The target was a DNA-binding transcriptional MerR regulator from Actinomycetes, possibly a single domain of it.

Target sequence: MAWSTRELAELAGTTVNTVRYYHRVGLLEEPGRRSNGYKEYGPQELARLVRIRRLVELGVPLARIGSDGAVLPETLRQVDADLAADIERLNRARTGIAAILRGSAGLEGVCPESHPGPGAPRQPFSKPIGAGG

Starting minibinder sequence: SMDEAIEKLEKQGVVVERKSPNRIKLLFYDPKDKSKPLLSGYVFKEDLSKVDEIVKNYRISYEEYLEED

Computed backbone of the complex, before any changes:
Amino acid sequence: MAWSTRELAELAGTTVNTVRYYHRVGLLEEPGRRSNGYKEYGPQELARLVRIRRLVELGVPLARIGSDGAVLPETLRQVDADLAADIERLNRARTGIAAILRGSAGLEGVCPESHPGPGAPRQPFSKPIGAGG
Amino acid sequence: SMDEAIEKLEKQGVVVERKSPNRIKLLFYDPKDKSKPLLSGYVFKEDLSKVDEIVKNYRISYEEYLEED
């Protein structure tokens, strides 16, 4: 299988500009050329481009990807630690939402107001949201 | 500092996404079509000294792209 630069970019889900940038910074080696002079990319170049894109999607900076596509374990550990910190931040957000929802539902339900005496129903979806912020 | 680097990049027309305290993502768009970036990539906070080179290399490759069309 052989592809043009445009076809290669489409197969890897990226742009011709990305492919050109990768050539410029040494992440992709120049391919062979057809008899008419056009660049001819093969499966090896596609596999390299897909690997680079996977690393970028994981959050690996391009400057940390070697010309052979290798990434130092320390870089992977830095990305992993950064992702772990982001997961913790997201978990804290979920905890905060859960606390808001518990407040809307009323706690363990025994407040005098859950007697709706005069009808203080504990219906989270019927409460206005604008209580403080 | 990361805030100073981000401000400088944004003044140069680079879209920056803060991904964490330690990483930013640079997005380079075609001025005529902002629906999808032409290139994107991450930079560690400790590598912020390299962003000027990154922007320079992107612009050179973008100019080469325009010349082919």

All structures and outcomes described here were predicted rather than measured, and real binding may differ.

The first design combined Asn57Pro and Tyr58Phe in the binder's second helix, and it came out behind the starting design in the prediction. Phe58 lay against the target's Tyr21 as the tyrosine had. Pro57 still met the target's Tyr21, Arg24 and Val25, but lost the hydrogen bond to Arg24, and the binder's Ser61 and Glu68 no longer rested against the target's Arg20. Proline may have disturbed the helix, although neither mutation was tested alone.

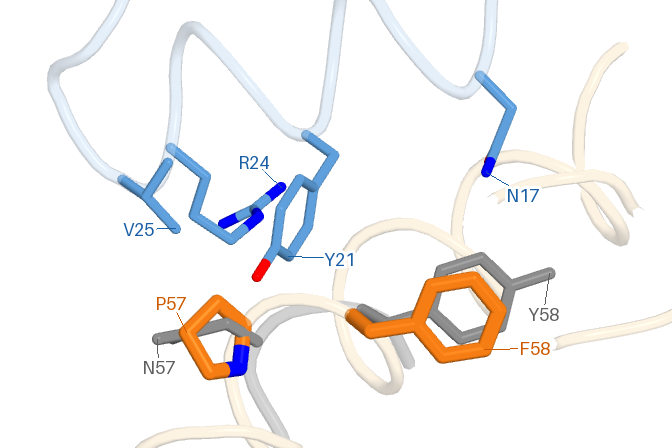
Asn57Pro and Tyr58Phe, with old side chains in gray, new ones in orange, and the target's Asn17, Tyr21, Arg24 and Val25 in blue. Throughout, dashed lines are the polar contacts of just the one model drawn; the discussion ignores those that don't recur across predictions.

Asn57Val, also made in the starting design, fell far behind it. Valine cannot form the asparagine's hydrogen bond to the target's Arg24, and its branched side chain is poorly suited to helices. The binder could not be placed reliably on the target, however, so these explanations remained conjecture.

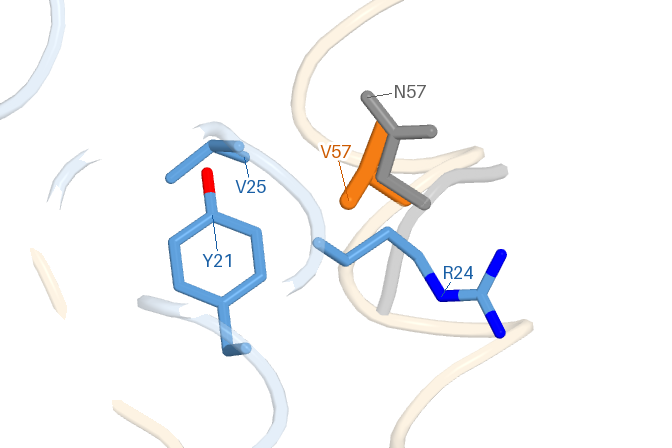
Asn57Val, shown with the target's Tyr21, Arg24 and Val25.

Tyr65Phe, farther along the second helix, came out ahead in the prediction. The tyrosine had lain against the target's Val16 and Asn17, and phenylalanine kept those contacts while also reaching Arg20. Without its hydroxyl, the ring may have settled more easily against valine and the hydrocarbon part of arginine. This became the best design so far, and Phe65 was carried forward.

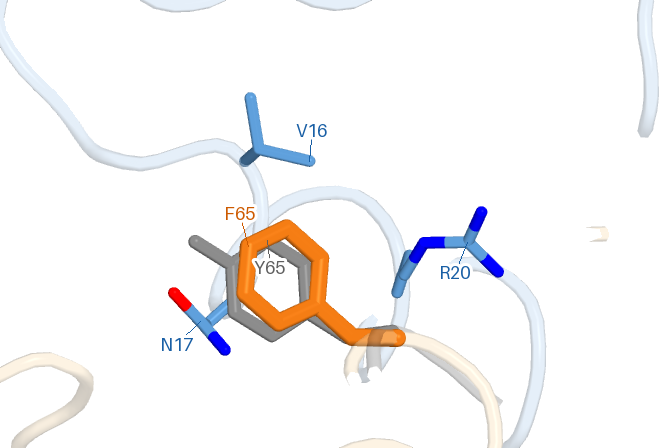
Tyr65Phe beside the target's Val16, Asn17 and Arg20.

Ser20His, in the binder's first strand, put the next design far behind the best so far. Serine had hydrogen-bonded to the target's Asp82, whereas histidine only leaned against it. The binder also lost hydrogen bonds from Asn22 to the target's Asp82 and from Arg23 to the backbone of the target's Gly59, along with the salt bridge from Glu46 to the target's Arg64. The larger ring seemed to have unsettled a wider polar network.

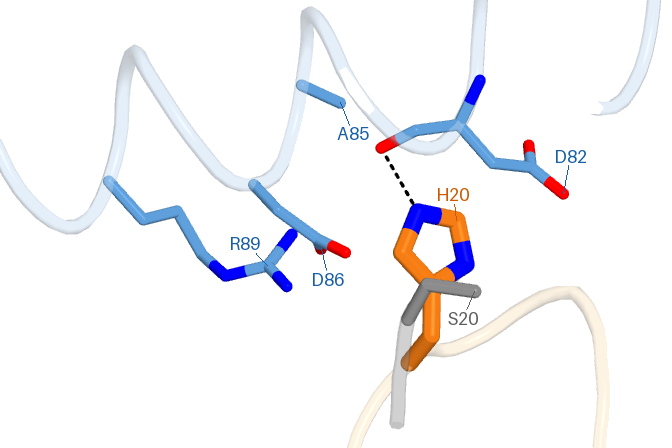
Ser20His with the target's Asp82, Ala85, Asp86 and Arg89.

With Ser61Val in the second helix, the design came out far behind. In the best design so far, serine touched the target's Arg20, and valine extended that contact to Tyr21 and Arg24. The added contacts did not explain the result, though a branched side chain may have been awkward in a helix so close to the target.

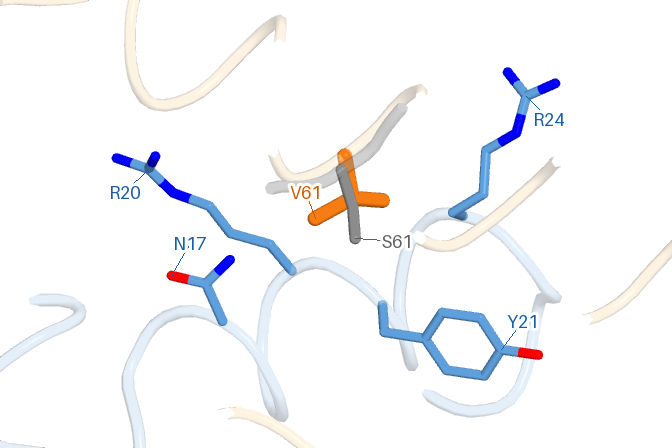
Ser61Val and the target's Asn17, Arg20, Tyr21 and Arg24.

Glu68Asp, near the binder's C-terminus, moved the design ahead in the prediction. Glutamate had paired with the target's Arg20 in the starting design, but had no lasting contact in the best design so far. Aspartate restored the salt bridge, perhaps because a shorter side chain holds the same charge with less freedom to wander. Asp68 joined Phe65 in the best design so far.

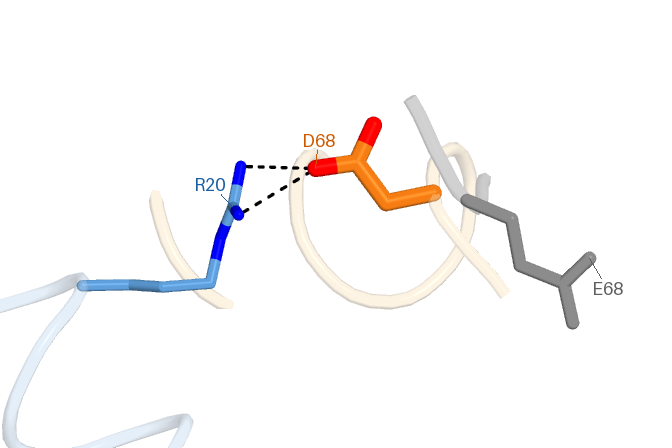
Glu68Asp next to the target's Arg20.

The next design paired Tyr42Val, in the third strand, with Asp68Gln, and it fell far behind. The tyrosine had covered the target's Gly59 and Pro61, but valine reached only Gly59. Neutral Gln68 exchanged the salt bridge with the target's Arg20 for a hydrogen bond. Elsewhere, the binder's Arg23 lost its hydrogen bond to the target's Gly59, and the binder's Ser61 lost contact with Arg20. Either the missing ring or the missing charge could have been responsible, or both.

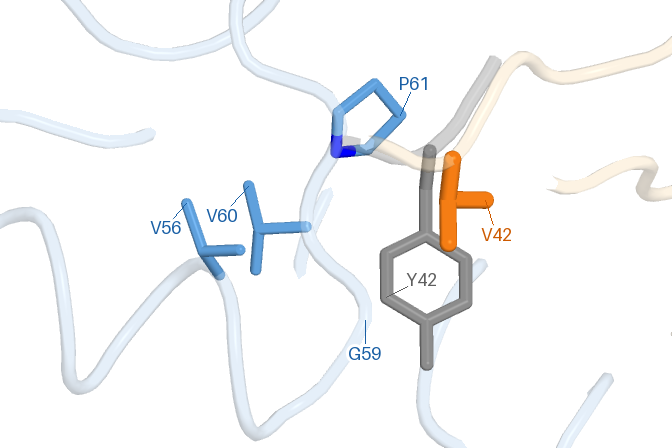
Tyr42Val with the target's Val56, Gly59, Val60 and Pro61.

Asn57Asp came out far behind the best design so far. Aspartate turned the hydrogen bond with the target's Arg24 into a salt bridge and stayed against Arg24 and Val25, but no longer touched the target's Tyr21. Pairing opposite charges was therefore no guarantee of a predicted gain, and these modest contact changes did not clearly account for so large a setback.

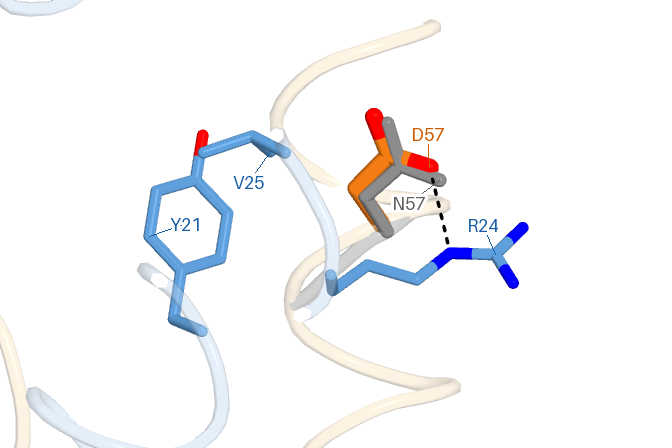
Asn57Asp beside the target's Tyr21, Arg24 and Val25.

Glu7Ala and Gly41Asn, made together, brought the design out ahead. Position 7, in the binder's first helix, had no persistent contact with the target before or after. In the third strand, Gly41 had only grazed the target's Leu62, whereas asparagine lay against it and hydrogen-bonded to its backbone. The binder's Asn57 meanwhile lost contact with the target's Tyr21. An amide suits the exposed backbone of a loop, which offered a plausible explanation, but the share of each mutation was unknown. Both were carried forward in the best design so far.

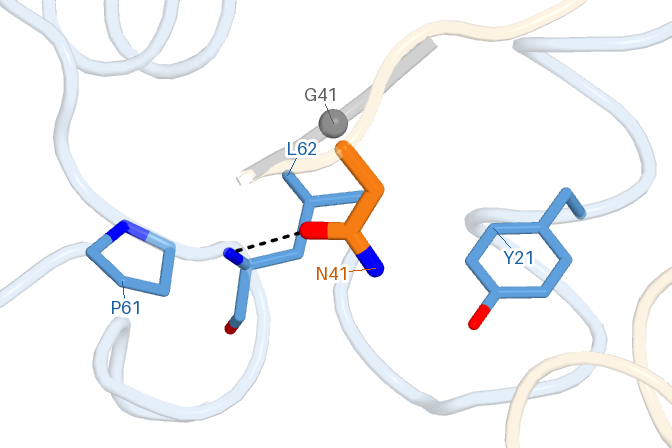
Gly41Asn with the target's Tyr21, Pro61 and Leu62.

Phe65Tyr restored the starting residue and left the design behind in the prediction. Phenylalanine had touched the target's Val16, Asn17 and Arg20, while tyrosine kept only Val16, although the binder's Asn57 regained the target's Tyr21. The exchange had now been made in both directions, and each suggested that this patch preferred a ring without a hydroxyl.

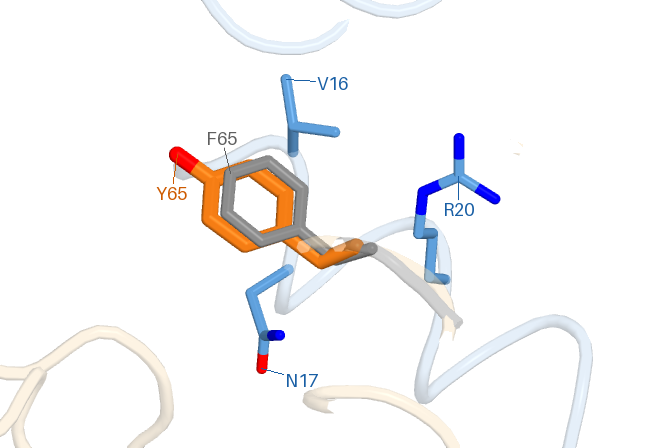
Phe65Tyr and the target's Val16, Asn17 and Arg20.

Asn57Asp was tried again, now alongside Ala7 and Asn41, and came out about level with the best design so far. A salt bridge again replaced the hydrogen bond to the target's Arg24, with contact to Arg24 and Val25 preserved. This time the asparagine had no contact with the target's Tyr21 to lose, which may partly explain why the same mutation fared differently. Asn57 was retained.

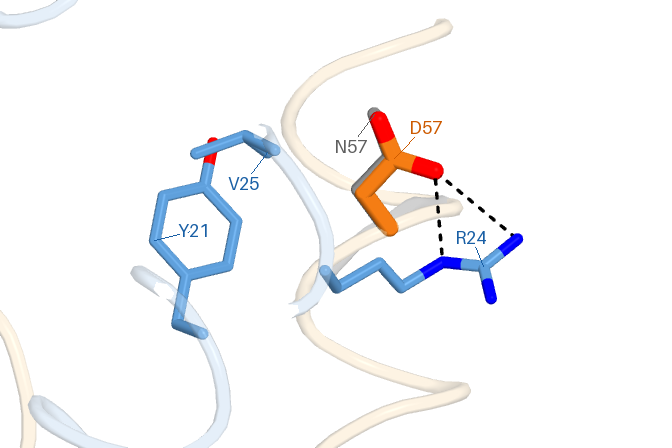
Asn57Asp, shown with the target's Tyr21, Arg24 and Val25.

Asp47Asn, in the loop after the binder's third strand, came out behind. The salt bridge to the target's Arg64 became a hydrogen bond. Nearby, the binder's Phe44 lost contact with the target's Val79, and the binder's Glu46 lost its hydrogen bond to the target's Gln78. Because aspartate and asparagine are nearly the same shape, the charge probably helped to seat this region.

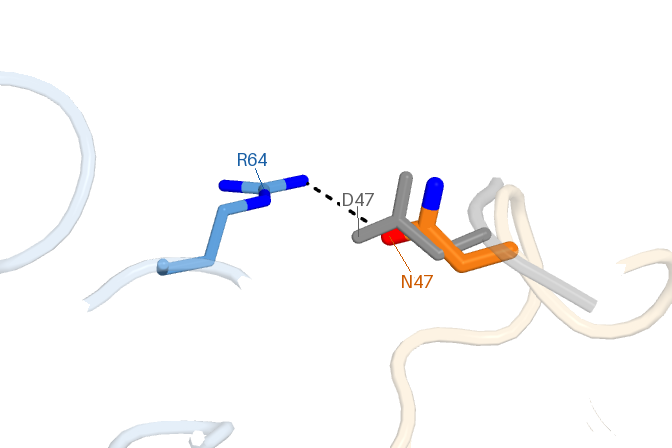
Asp47Asn next to the target's Arg64.

A design combining Asn57Asp with Glu63Gln, both in the second helix, was roughly even with the best so far. Asp57 formed a salt bridge with the target's Arg24 in place of the hydrogen bond, and touched Tyr21 as well as Arg24 and Val25. Neither residue at binder position 63 engaged the target consistently. Regaining Tyr21 thus brought no evident advantage, and neither mutation was kept.

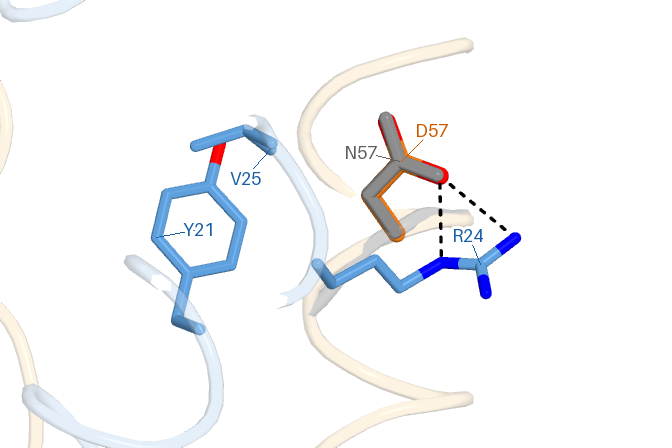
Asn57Asp and the target's Tyr21, Arg24 and Val25.

Asp3Glu with Lys50Leu left the prediction essentially unchanged. Binder position 3, in the first helix, made no lasting contact with either acid in place. Position 50, in the second helix, only brushed the target's Ala63, whether as lysine or leucine. Both sites appeared peripheral to recognition, and the best design so far stayed as it was.

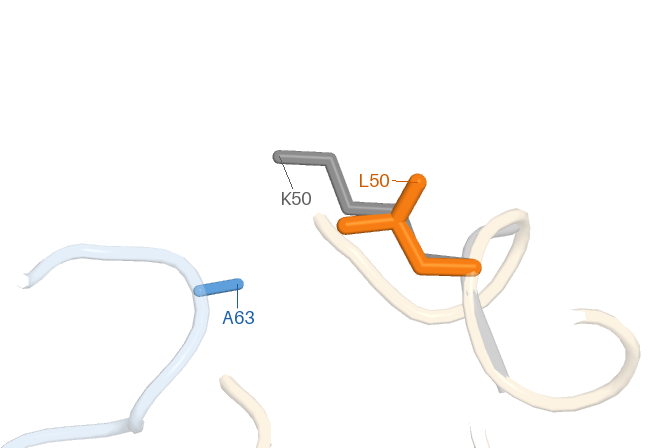
Lys50Leu near the target's Ala63.

Leu38His, in the third strand, sent the design far behind. Histidine preserved the backbone hydrogen bonds to the target's Thr15 and Thr18, and the contact with Asn17. Elsewhere, the binder's Phe65 lost the target's Asn17, while the binder's Asn57 gained the target's Tyr21. These shifts explained little, though a polar ring may have been a poor substitute for a nonpolar side chain at this site.

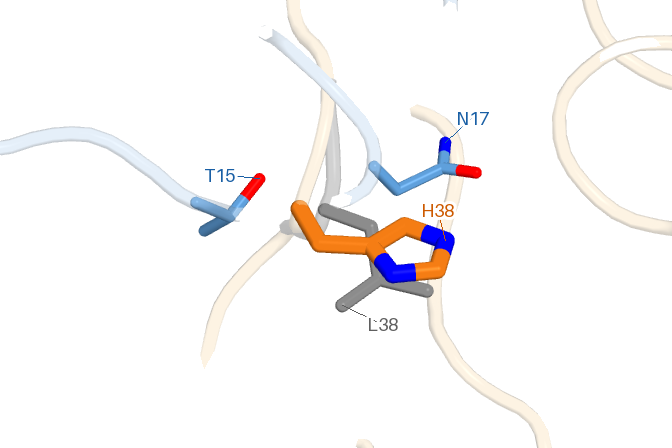
Leu38His with the target's Thr15 and Asn17.

With Asp68Trp, the design came out behind in the prediction. Tryptophan found the target's Val16 but gave up the salt bridge to Arg20. The new hydrophobic contact apparently did not repay the loss of the charge pair.

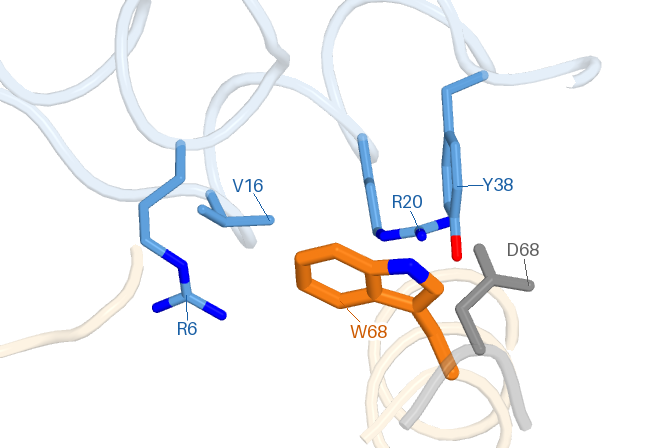
Asp68Trp and the target's Arg6, Val16, Arg20 and Tyr38.

Phe44His, in the third strand, came out far behind. Phenylalanine had nestled among the target's Pro61, Arg64, Thr75, Gln78 and Val79, and histidine retained only Pro61. The binder's Arg23 gained a salt bridge to the target's Asp86 but lost its hydrogen bond to the backbone of Gly59. The smaller, more polar ring seemed unable to fill the site between the target's loop and helix.

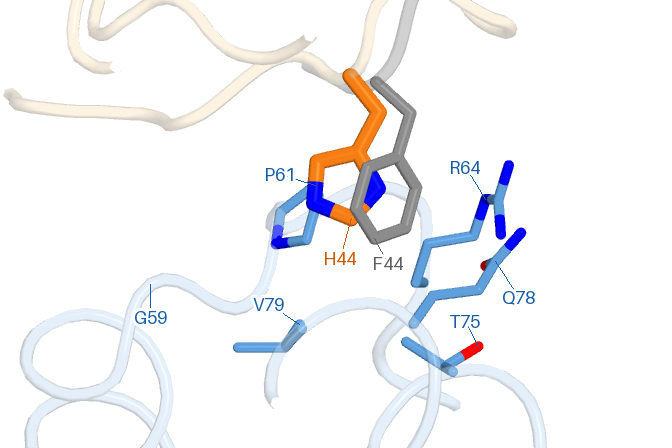
Phe44His with the target's Gly59, Pro61, Arg64, Thr75, Gln78 and Val79.

Glu64Trp, in the second helix, fell behind the best design so far. Glutamate had only skimmed the target's Arg20, and tryptophan found no stable partner. The contacts offered little explanation, although removing a negative charge near that arginine may have mattered.

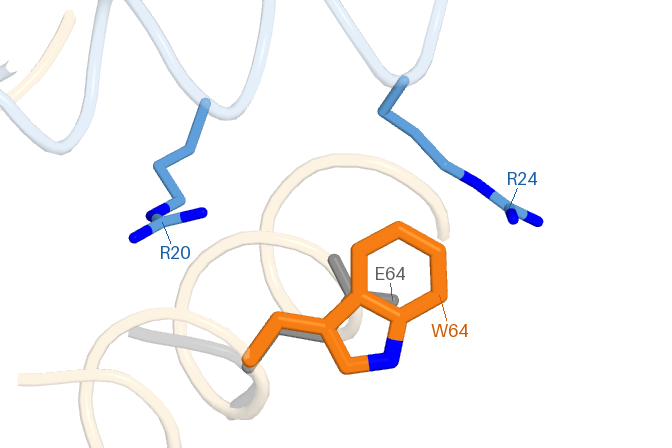
Glu64Trp, shown with the target's Arg20 and Arg24.

The best design overall carried Glu7Ala, Gly41Asn, Tyr65Phe and Glu68Asp. It came out far ahead of the starting design in the prediction, and its interface was modelled with confidence.

Final minibinder sequence: SMDEAIAKLEKQGVVVERKSPNRIKLLFYDPKDKSKPLLSNYVFKEDLSKVDEIVKNYRISYEEFLEDD

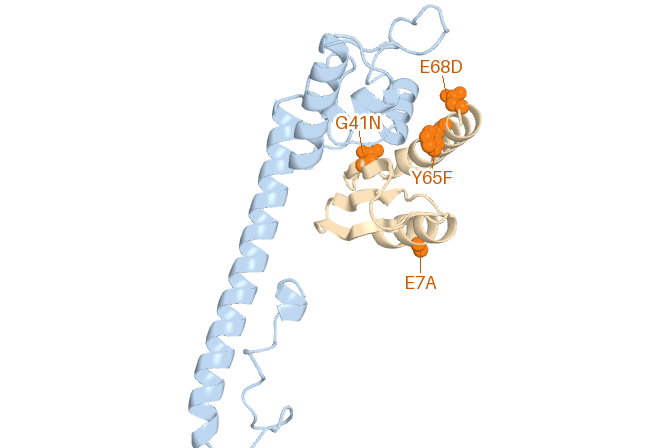
The whole final complex, with the target in pale blue, the binder in pale orange, and the side chains that differ from the start as orange spheres.

Taken together, the predictions favored a binder that set nonpolar side chains among well-matched polar partners. In the binder's third strand, they favored phenylalanine at position 44, between the target's Pro61 and Val79, and leucine at position 38, beside the target's Asn17. The binder's Tyr42 covered the target's Val56, Gly59 and Pro61, and its Asn41 bonded to the backbone of the target's Leu62, though neither position was tested alone. Around this strand, the preferred residues were a small hydrogen-bonding serine at position 20, which shared the target's Asp82 with the binder's Arg23, and an acid at position 47, which shared the target's Arg64 with the binder's Glu46.

Along the binder's second helix, the predictions favored phenylalanine at position 65 against the target's Val16, Asn17 and Arg20, a short acid at 68 for that same arginine, and serine over valine at 61. Position 57 did best with a polar partner for the target's Arg24, and asparagine was more dependable than aspartate. The changes to avoid were histidine at binder positions 20, 38 or 44, valine at 57 or 61, loss of the charge at 47, and tryptophan in place of the acids at 64 or 68.